# Recognizing helices and loops on DNA polymerase V

This site on DNA polymerase V from Enterobacteriaceae poses a problem of mixed chemistry. Its helices present aliphatic and aromatic side chains among charged ones, while the neighboring loops offer arginine, proline and glycine. A binder must cover the nonpolar surface while compensating the polar groups it takes away from water.

The binder here is an antibody Fv. All structures and outcomes below come from computation, and none reflects a measured affinity.

Target sequence: MPRYDDKITAFHKSVTREPSGRKVVRTRDFVRNLAELNHHLSLAEANRWVRTYARTYRDASTSEGEDRIWFQFNPNGGI

Starting design: VH: QVQLQQSGSELVRPGASVKLSCKASGYIFTKHILHWVKQRPGQGLEWIGTIVLFFDEIYYDEKFKNKATLTVDTSSSTAFMQLSSLTSEDSAVYFCTREEIDEDSRATLAYWGQGTLVTVSA VL: QAVVTQESALTTSPGETVTLTCRSSTGAGLDDVIVNWVQEKPDHFFTGLIGDTDNRAPGVPARFSGSLIGHKAALTITGAQTEDESVYFCALSYGYVPVFGGGTKLTVL

Predicted structure:
């Protein structure tokens, strides 16, 4: 799977943890890590990828703009 | 032409184990999501578990995590579900279904396997 | 732990419009939920009709449409036909995990 693995790799590299232990991804970090693997996505394109594939993450940003903060929620959370 | 071809029906004894298969074709197996679903006679659908192939992640419903084990063989594009310590409550039809995931199209559960009947006979 | 609720049965006639609904028992909105509608025909023949609330699957007739109405997901059949007599399940997915409703038996008389 040629180029698909690079985006997964960049996403995992972008994961950090809050003091609470909750996993977080910042859009700008993901874009930077993608670019290091020769994938040049805009902030908007990177956000679309996260929304599409990383479905245990939700946008929990407190500010406006395309540089979002994605927090991993409990996937067993209620509907 | 997406297809999910499931293995044939099983007649098994209580306490035994069975391993069901779901062979995928017509799409890139590792780019999507595969769900396993149980339907007992005259009842609705129960989610068993999900394989998120592109993240190599597996999720189980709490009541099935000690009953079902999900595995894949990517070289054959085949998903497996092993059911252990079988009882009469495990008699059901079991389905695999693909959830499409793609940046250019929205998710669907359009494609289902034909189902595998498991009968646990005393 | 949420339960997904659907009408147990509905009756309609050929040519009429019928709407099936689907909701979480918690009453939560469906903004972060992927909604799927699935049809079961005789002998356990399942096929998906609608994904992501309103995205019609390939080959599904245009008379099937999906929407959100308040805190409910809706499947509307505009101009019901006799072959639409089936059981219809909704699935509400939060993240990767689908929760199926009990199914609605639609009778077309």

Binder residues are marked HC (heavy chain) or LC (light chain), and unmarked residues belong to the target. Numbering runs sequentially along each chain and follows no antibody scheme. In each round a script makes one or two substitutions in the running best, which serves as the comparison.

## The helical face and its neighboring loops

Round 1 changes HC phenylalanine 54 to tyrosine, in CDR-H2, where the ring rests against helical Ile8 and Tyr53. The variant ranks higher and becomes the running best. Tyrosine keeps both contacts and adds a hydrogen bond to the backbone of Tyr53. That bond probably explains the gain, which comes despite a few lost contacts elsewhere.

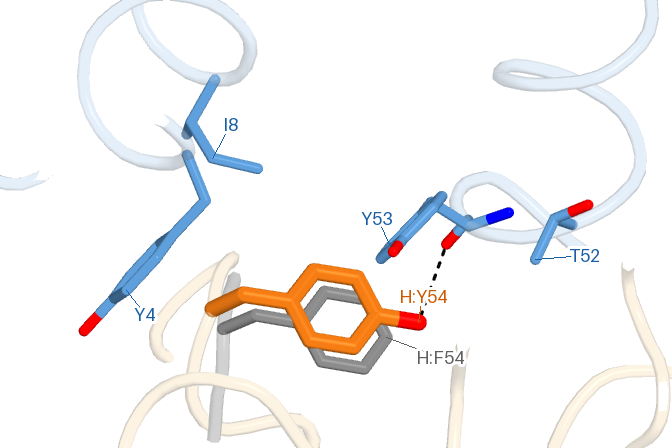
HC phenylalanine 54 to tyrosine beside Ile8 and Tyr53, with the old side chain gray, the new one orange and target residues blue. The close-ups each come from a single predicted structure, whose polar contacts are dashed; some don't hold up in repeat predictions, and the text doesn't count them.

Round 2 changes HC serine 105 to arginine, replacing a CDR-H3 residue that hydrogen-bonds to Thr52. The predicted effect is neutral, and the running best stays. Arginine only grazes Arg51 and Thr52, so the serine's bond appears dispensable.

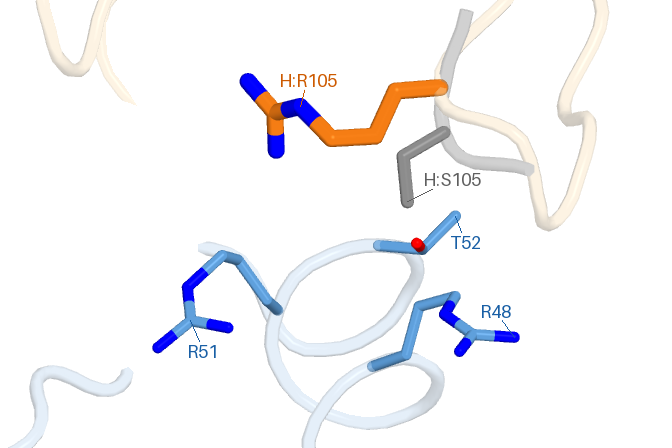
HC serine 105 to arginine, with Arg48, Arg51 and Thr52.

Round 3 pairs HC tyrosine 54 to leucine with LC glycine 95 to glutamate. The tyrosine holds Ile8 and Tyr53, while the CDR-L3 glycine lightly brushes Arg55, Arg58, Gly77 and Gly78. The pair ranks far lower. Leucine keeps the nonpolar contacts but lacks the hydrogen bond. Glutamate meets Arg55 and Thr56 and forms a salt bridge with Arg58. Losing the aromatic ring or the glycine's flexibility may outweigh that new bridge.

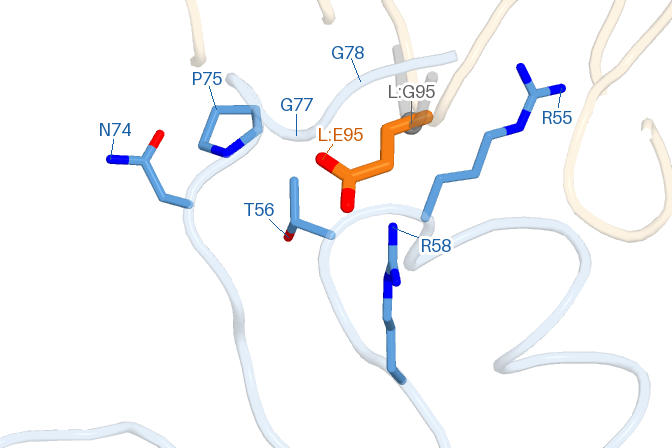
LC glycine 95 to glutamate, with Arg55, Thr56, Arg58 and nearby loop residues.

Round 4 combines HC tyrosine 54 to aspartate, at the Ile8 and Tyr53 contact, with HC glutamate 99 to aspartate, at a salt bridge to Arg55. This is predicted to destabilize the complex severely. The binder adopts a different pose, in which HC Asp54 pairs with Arg48 and HC Asp99 still reaches Arg55. A carboxylate probably suits the tyrosine's nonpolar surroundings poorly, although the shorter acid at HC 99 may contribute.

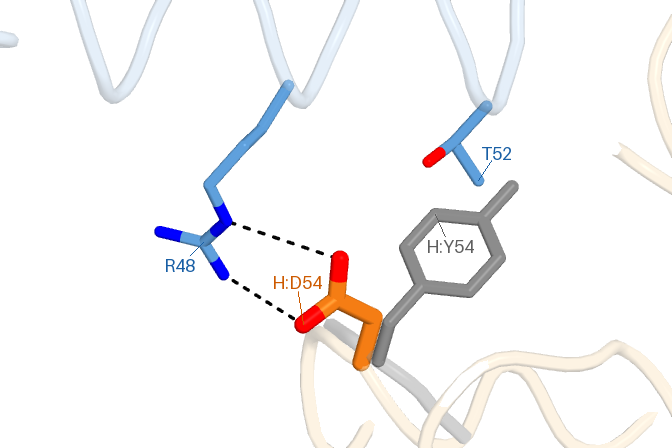
HC tyrosine 54 to aspartate near Arg48 and Thr52, with the old binder laid onto the new pose.

## The Arg55 loop and the adjoining helices

Round 5 makes HC glutamate 103 to aspartate and LC tyrosine 96 to phenylalanine. The glutamate forms a salt bridge with Lys7. The tyrosine lies against Arg55 and Thr56, hydrogen-bonds to the backbone of Tyr53 and Arg55, and shares a main-chain bond with Gly77. The predicted effect is negative. Aspartate retains the bridge and adds bonds to Tyr53, whereas phenylalanine keeps the packing but loses the hydrogen bonds. The missing hydroxyl is thus a plausible cause, though it is not isolated.

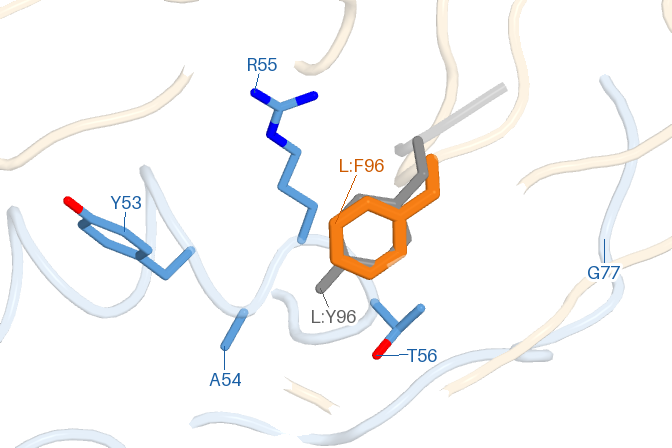
LC tyrosine 96 to phenylalanine, with Tyr53, Arg55, Thr56 and Gly77.

In round 6, HC isoleucine 101 to leucine, at a contact with Tyr53, accompanies LC tyrosine 96 to arginine, at the Arg55 loop. Together they are predicted to impair binding greatly. The pose shifts, and leucine still touches Tyr53. Arginine trades the tyrosine's contacts for a bond to the Asn74 backbone and sits close to Arg58, where repulsion between like charges may add to the cost.

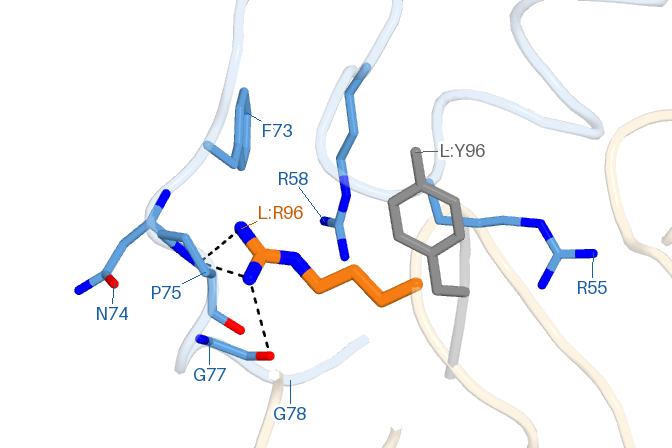
LC tyrosine 96 to arginine near Arg55, Arg58 and Asn74, with the old binder laid onto the new pose.

Round 7 introduces HC phenylalanine 55 to tyrosine and LC aspartate 32 to glycine. The phenylalanine nestles among Ile8, Phe11, His12, Trp49, Tyr53 and Ala54, while the CDR-L1 aspartate just reaches Arg58. The design ranks much lower. Tyrosine retains only Ile8 and His12, and glycine makes no lasting contact. This pocket may have no room or partner for a hydroxyl, though the glycine could share responsibility.

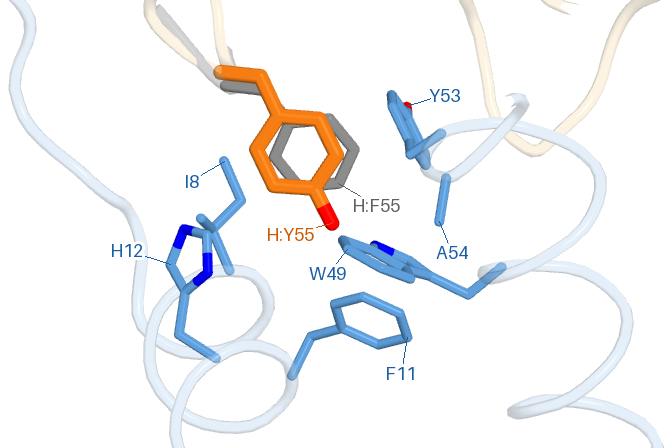
HC phenylalanine 55 to tyrosine, with Ile8, Phe11, His12, Trp49, Tyr53 and Ala54.

## The surroundings of Tyr53 and Pro75

Round 8 changes HC aspartate 102 to histidine, at a position in faint contact with Thr52 and Tyr53. The ranking is essentially unchanged, and the substitution is not kept. Histidine touches the same residues just as lightly, which suggests a peripheral position.

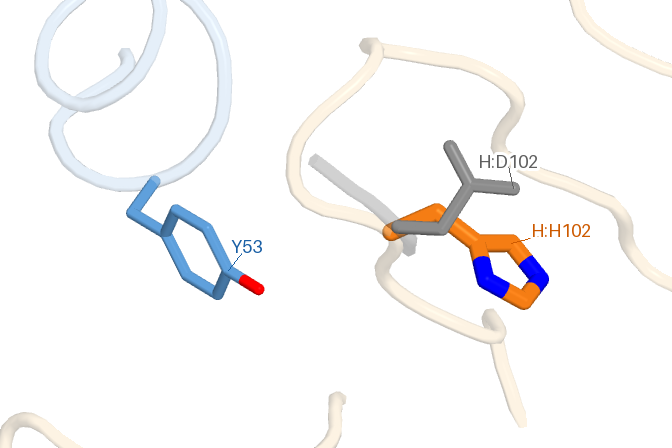
HC aspartate 102 to histidine beside Tyr53.

Round 9 changes HC glutamate 103 to proline, removing the partner of Lys7. The variant ranks about level with the running best, which stays. Proline merely skims Tyr53. The salt bridge seems to contribute little, as often happens when water competes for both charges.

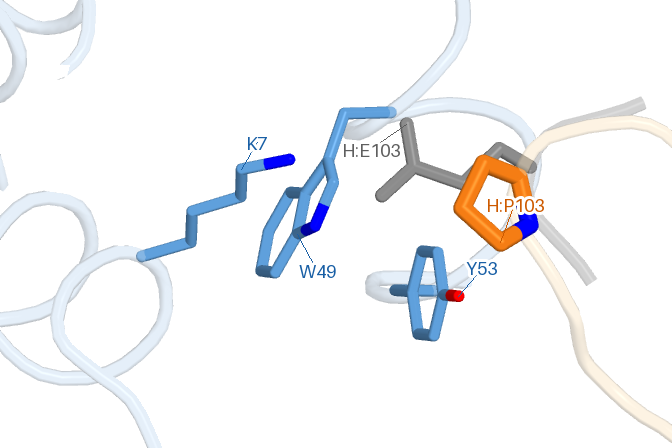
HC glutamate 103 to proline, with Lys7, Trp49 and Tyr53.

Round 10 couples HC tyrosine 59 to histidine with HC glutamate 103 to phenylalanine. The CDR-H2 tyrosine covers Pro75, Asn76 and Gly77, and the glutamate pairs with Lys7. The predicted effect is strongly negative. Histidine hydrogen-bonds to the backbone of Asn76 and Gly77 but leaves Pro75, while phenylalanine reaches Leu41, Glu45, Arg48 and Trp49. Since round 9 tolerates loss of the bridge, the likelier costs are uncovering Pro75 or accommodating the bulky new ring.

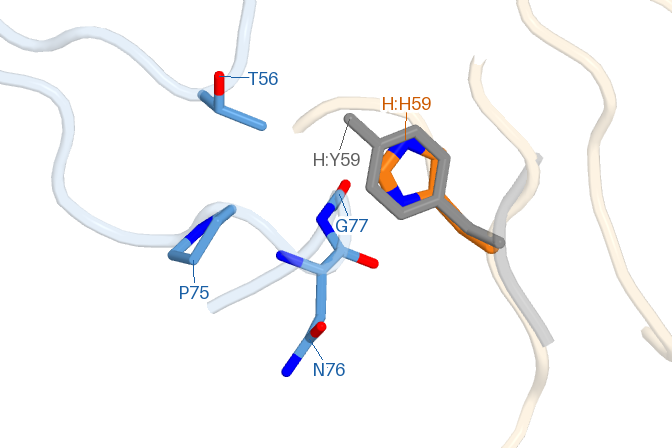
HC tyrosine 59 to histidine, with Thr56, Pro75, Asn76 and Gly77.

## The Phe11 pocket and the loops facing CDR-L3

Round 11 makes HC phenylalanine 55 to isoleucine, in the pocket around Phe11, and LC tyrosine 94 to asparagine, against Gly78 and Ile79. The combination ranks far lower. Isoleucine touches only Ile8, and neighboring HC Tyr54 loses its own contact with that residue. Asparagine meets Phe73 and Ile79 and hydrogen-bonds to Arg58 and the Gly78 backbone. These additions apparently cannot offset a poorly filled pocket.

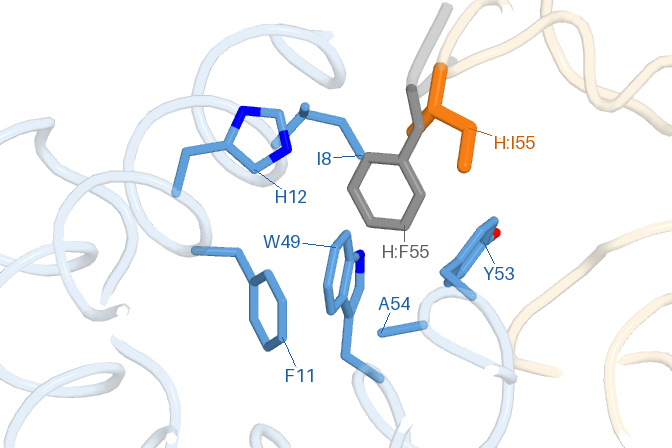
HC phenylalanine 55 to isoleucine, with Ile8, Phe11, His12 and Trp49.

Round 12 changes LC tyrosine 96 to glycine, deleting the side chain that lies on Arg55 and Thr56 and bonds to the target's backbone. This alone is predicted to destabilize the complex greatly. Glycine makes only a main-chain bond with Arg55, and new contacts elsewhere do not compensate. The tyrosine probably anchors this loop through both packing and hydrogen bonding.

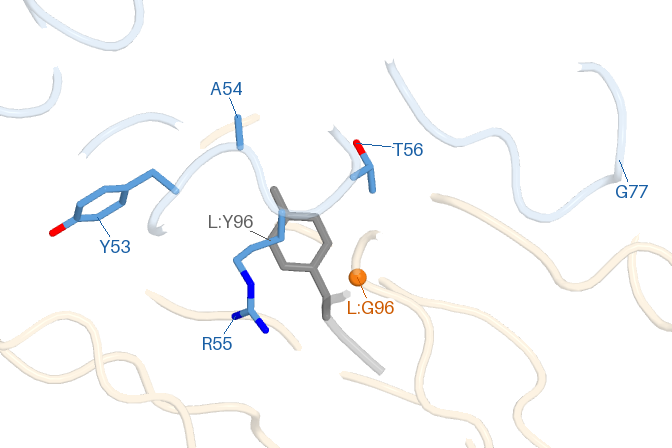
LC tyrosine 96 to glycine, with Tyr53, Arg55, Thr56 and Gly77.

Round 13 joins HC phenylalanine 55 to leucine, in the Phe11 pocket, with LC tyrosine 96 to leucine, on the Arg55 loop. A large impairment of binding is predicted. HC Leu55 reaches only Ile8 and His12. LC Leu96 touches Arg55, Thr56 and Pro75 without hydrogen bonding. Hydrophobic character alone seems unable to replace this pair of rings, though their separate shares are unknown.

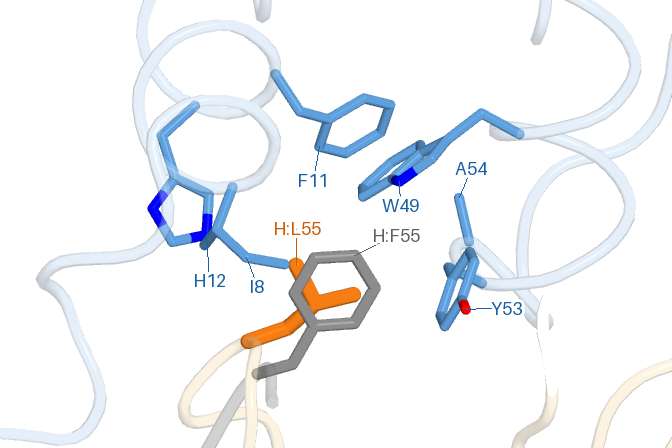
HC phenylalanine 55 to leucine, with Ile8, Phe11, His12 and Trp49.

Round 14 changes only HC phenylalanine 55 to valine, replacing the ring that spans Ile8, Phe11, His12, Trp49, Tyr53 and Ala54. The variant ranks much lower. Valine loses all these contacts and only brushes Tyr4. A short, branched side chain presumably cannot reach into the pocket, and this single substitution supports suspicion of HC 55 in the earlier pairs.

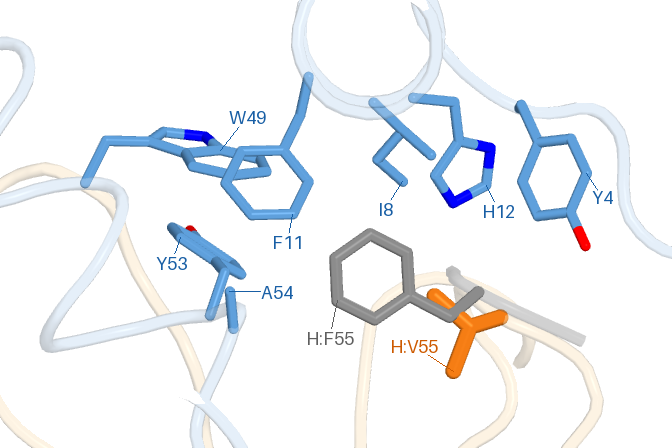
HC phenylalanine 55 to valine, with Tyr4, Ile8, Phe11 and Trp49.

## The helical face and the edges of the site

Round 15 changes HC tyrosine 54 to arginine, where the ring meets Ile8 and Tyr53 and bonds to the latter's backbone. The predicted effect is large and negative. The variant cannot be placed reliably on the target, so its contacts offer no explanation. A flexible cation may be a poor match for this nonpolar patch.

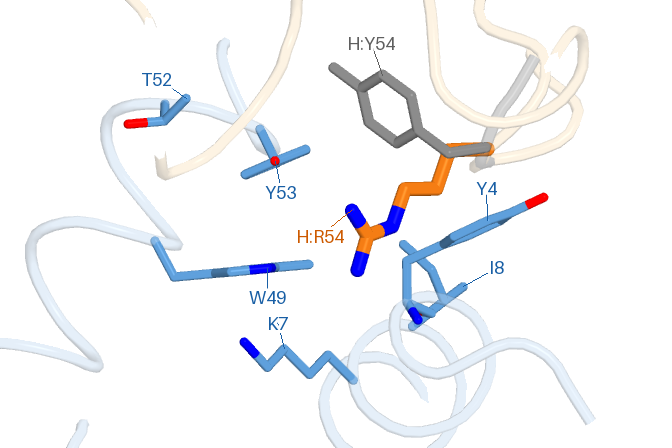
HC tyrosine 54 to arginine near Lys7, Ile8 and Tyr53, with the variant laid onto the earlier design's pose.

Round 16 combines HC tyrosine 54 to phenylalanine, against Ile8 and Tyr53, with HC tyrosine 59 to asparagine, against Pro75, Asn76 and Gly77. The pair ranks far below the running best. Phenylalanine preserves the packing but gives up the hydrogen bond, and asparagine has no persistent contact. The drop exceeds the gain in round 1, suggesting that the ring at HC 59 also matters.

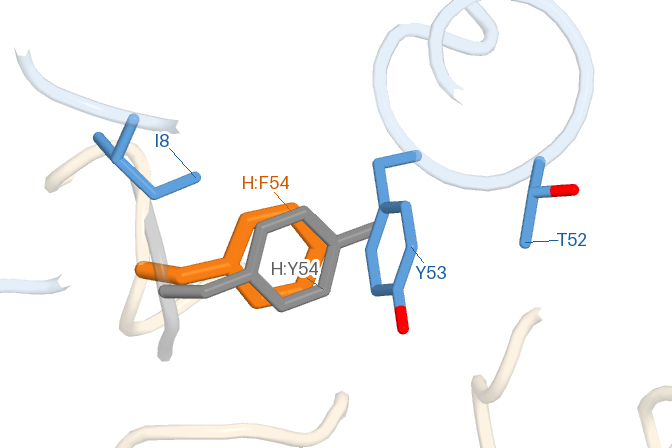
HC tyrosine 54 to phenylalanine, with Ile8, Thr52 and Tyr53.

Round 17 changes LC tyrosine 94 to valine, at the contact with Gly78 and Ile79. No appreciable change in binding is predicted, and the running best stays. Valine settles against Phe73 instead, so this position appears not to require a ring.

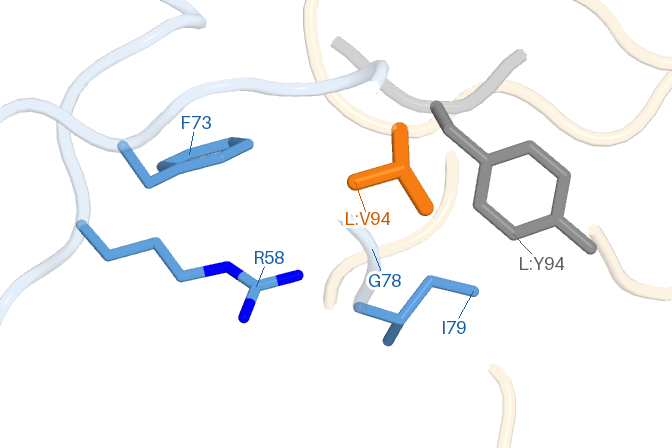
LC tyrosine 94 to valine, with Arg58, Phe73, Gly78 and Ile79.

Round 18 pairs HC lysine 31 to histidine with HC serine 105 to aspartate. The CDR-H1 lysine grazes Tyr4, and the serine hydrogen-bonds to Thr52. The pair is predicted to improve binding, and both substitutions enter the running best. Histidine lies against Asp5 and hydrogen-bonds to it. Aspartate rests on Trp49 and Tyr53, with its backbone bonded to Thr52. Elsewhere, LC Asp52 gains a salt bridge to Arg51, HC Tyr59 bonds to the Pro75 backbone and HC Ile101 regains Thr52, while HC Phe55 loses Trp49. The gain may reflect better seating overall and cannot be assigned to either substitution alone.

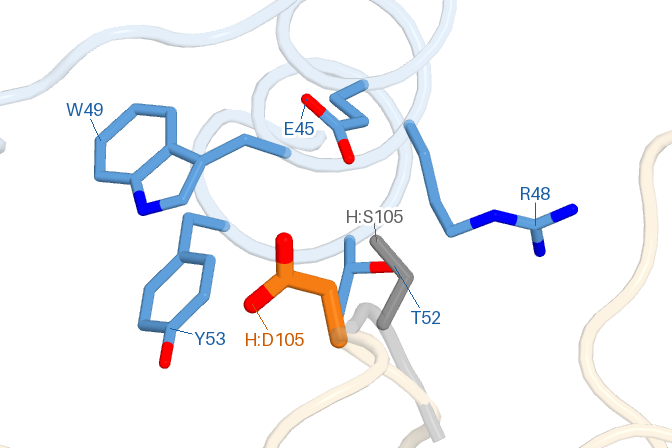
HC serine 105 to aspartate near Arg48, Trp49, Thr52 and Tyr53, with the old binder laid onto the new pose.

## The whole interface

The best design overall comes from round 18 and differs from the start at HC His31, HC Tyr54 and HC Asp105. It ranks far higher than the starting design, and its interface is predicted with confidence.

Final design: VH: QVQLQQSGSELVRPGASVKLSCKASGYIFTHHILHWVKQRPGQGLEWIGTIVLYFDEIYYDEKFKNKATLTVDTSSSTAFMQLSSLTSEDSAVYFCTREEIDEDDRATLAYWGQGTLVTVSA VL: QAVVTQESALTTSPGETVTLTCRSSTGAGLDDVIVNWVQEKPDHFFTGLIGDTDNRAPGVPARFSGSLIGHKAALTITGAQTEDESVYFCALSYGYVPVFGGGTKLTVL

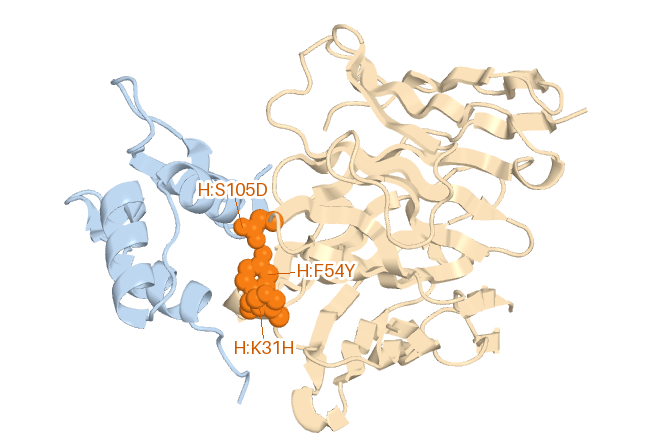
The final complex, with the target pale blue, the binder pale orange and side chains that differ from the start as orange spheres.

The predictions favor an aromatic core matched to its surroundings. HC 55 calls for phenylalanine in the pocket formed by Ile8, Phe11, His12 and Ala54. HC 54 and LC 96 call for tyrosine, whose ring covers the surface while its hydroxyl can bond to the backbone around Tyr53 and Arg55. Tyrosine also appears preferable at HC 59, over Pro75, although that evidence comes from paired substitutions.

Around this core, the predictions favor HC His31 and HC Asp105 together. HC Glu99 pairs with Arg55 and HC Ile101 covers Thr52 and Tyr53, but neither is varied alone. HC 102, HC 103 and LC 94 each tolerate a quite different side chain.

The changes to avoid are shrinking the core rings, replacing them with charged residues, removing the hydroxyl at HC 54 and, less certainly, removing it at LC 96 or adding one at HC 55. In these models, new salt bridges or hydrogen bonds elsewhere do not make up for the loss of a well-fitted core ring.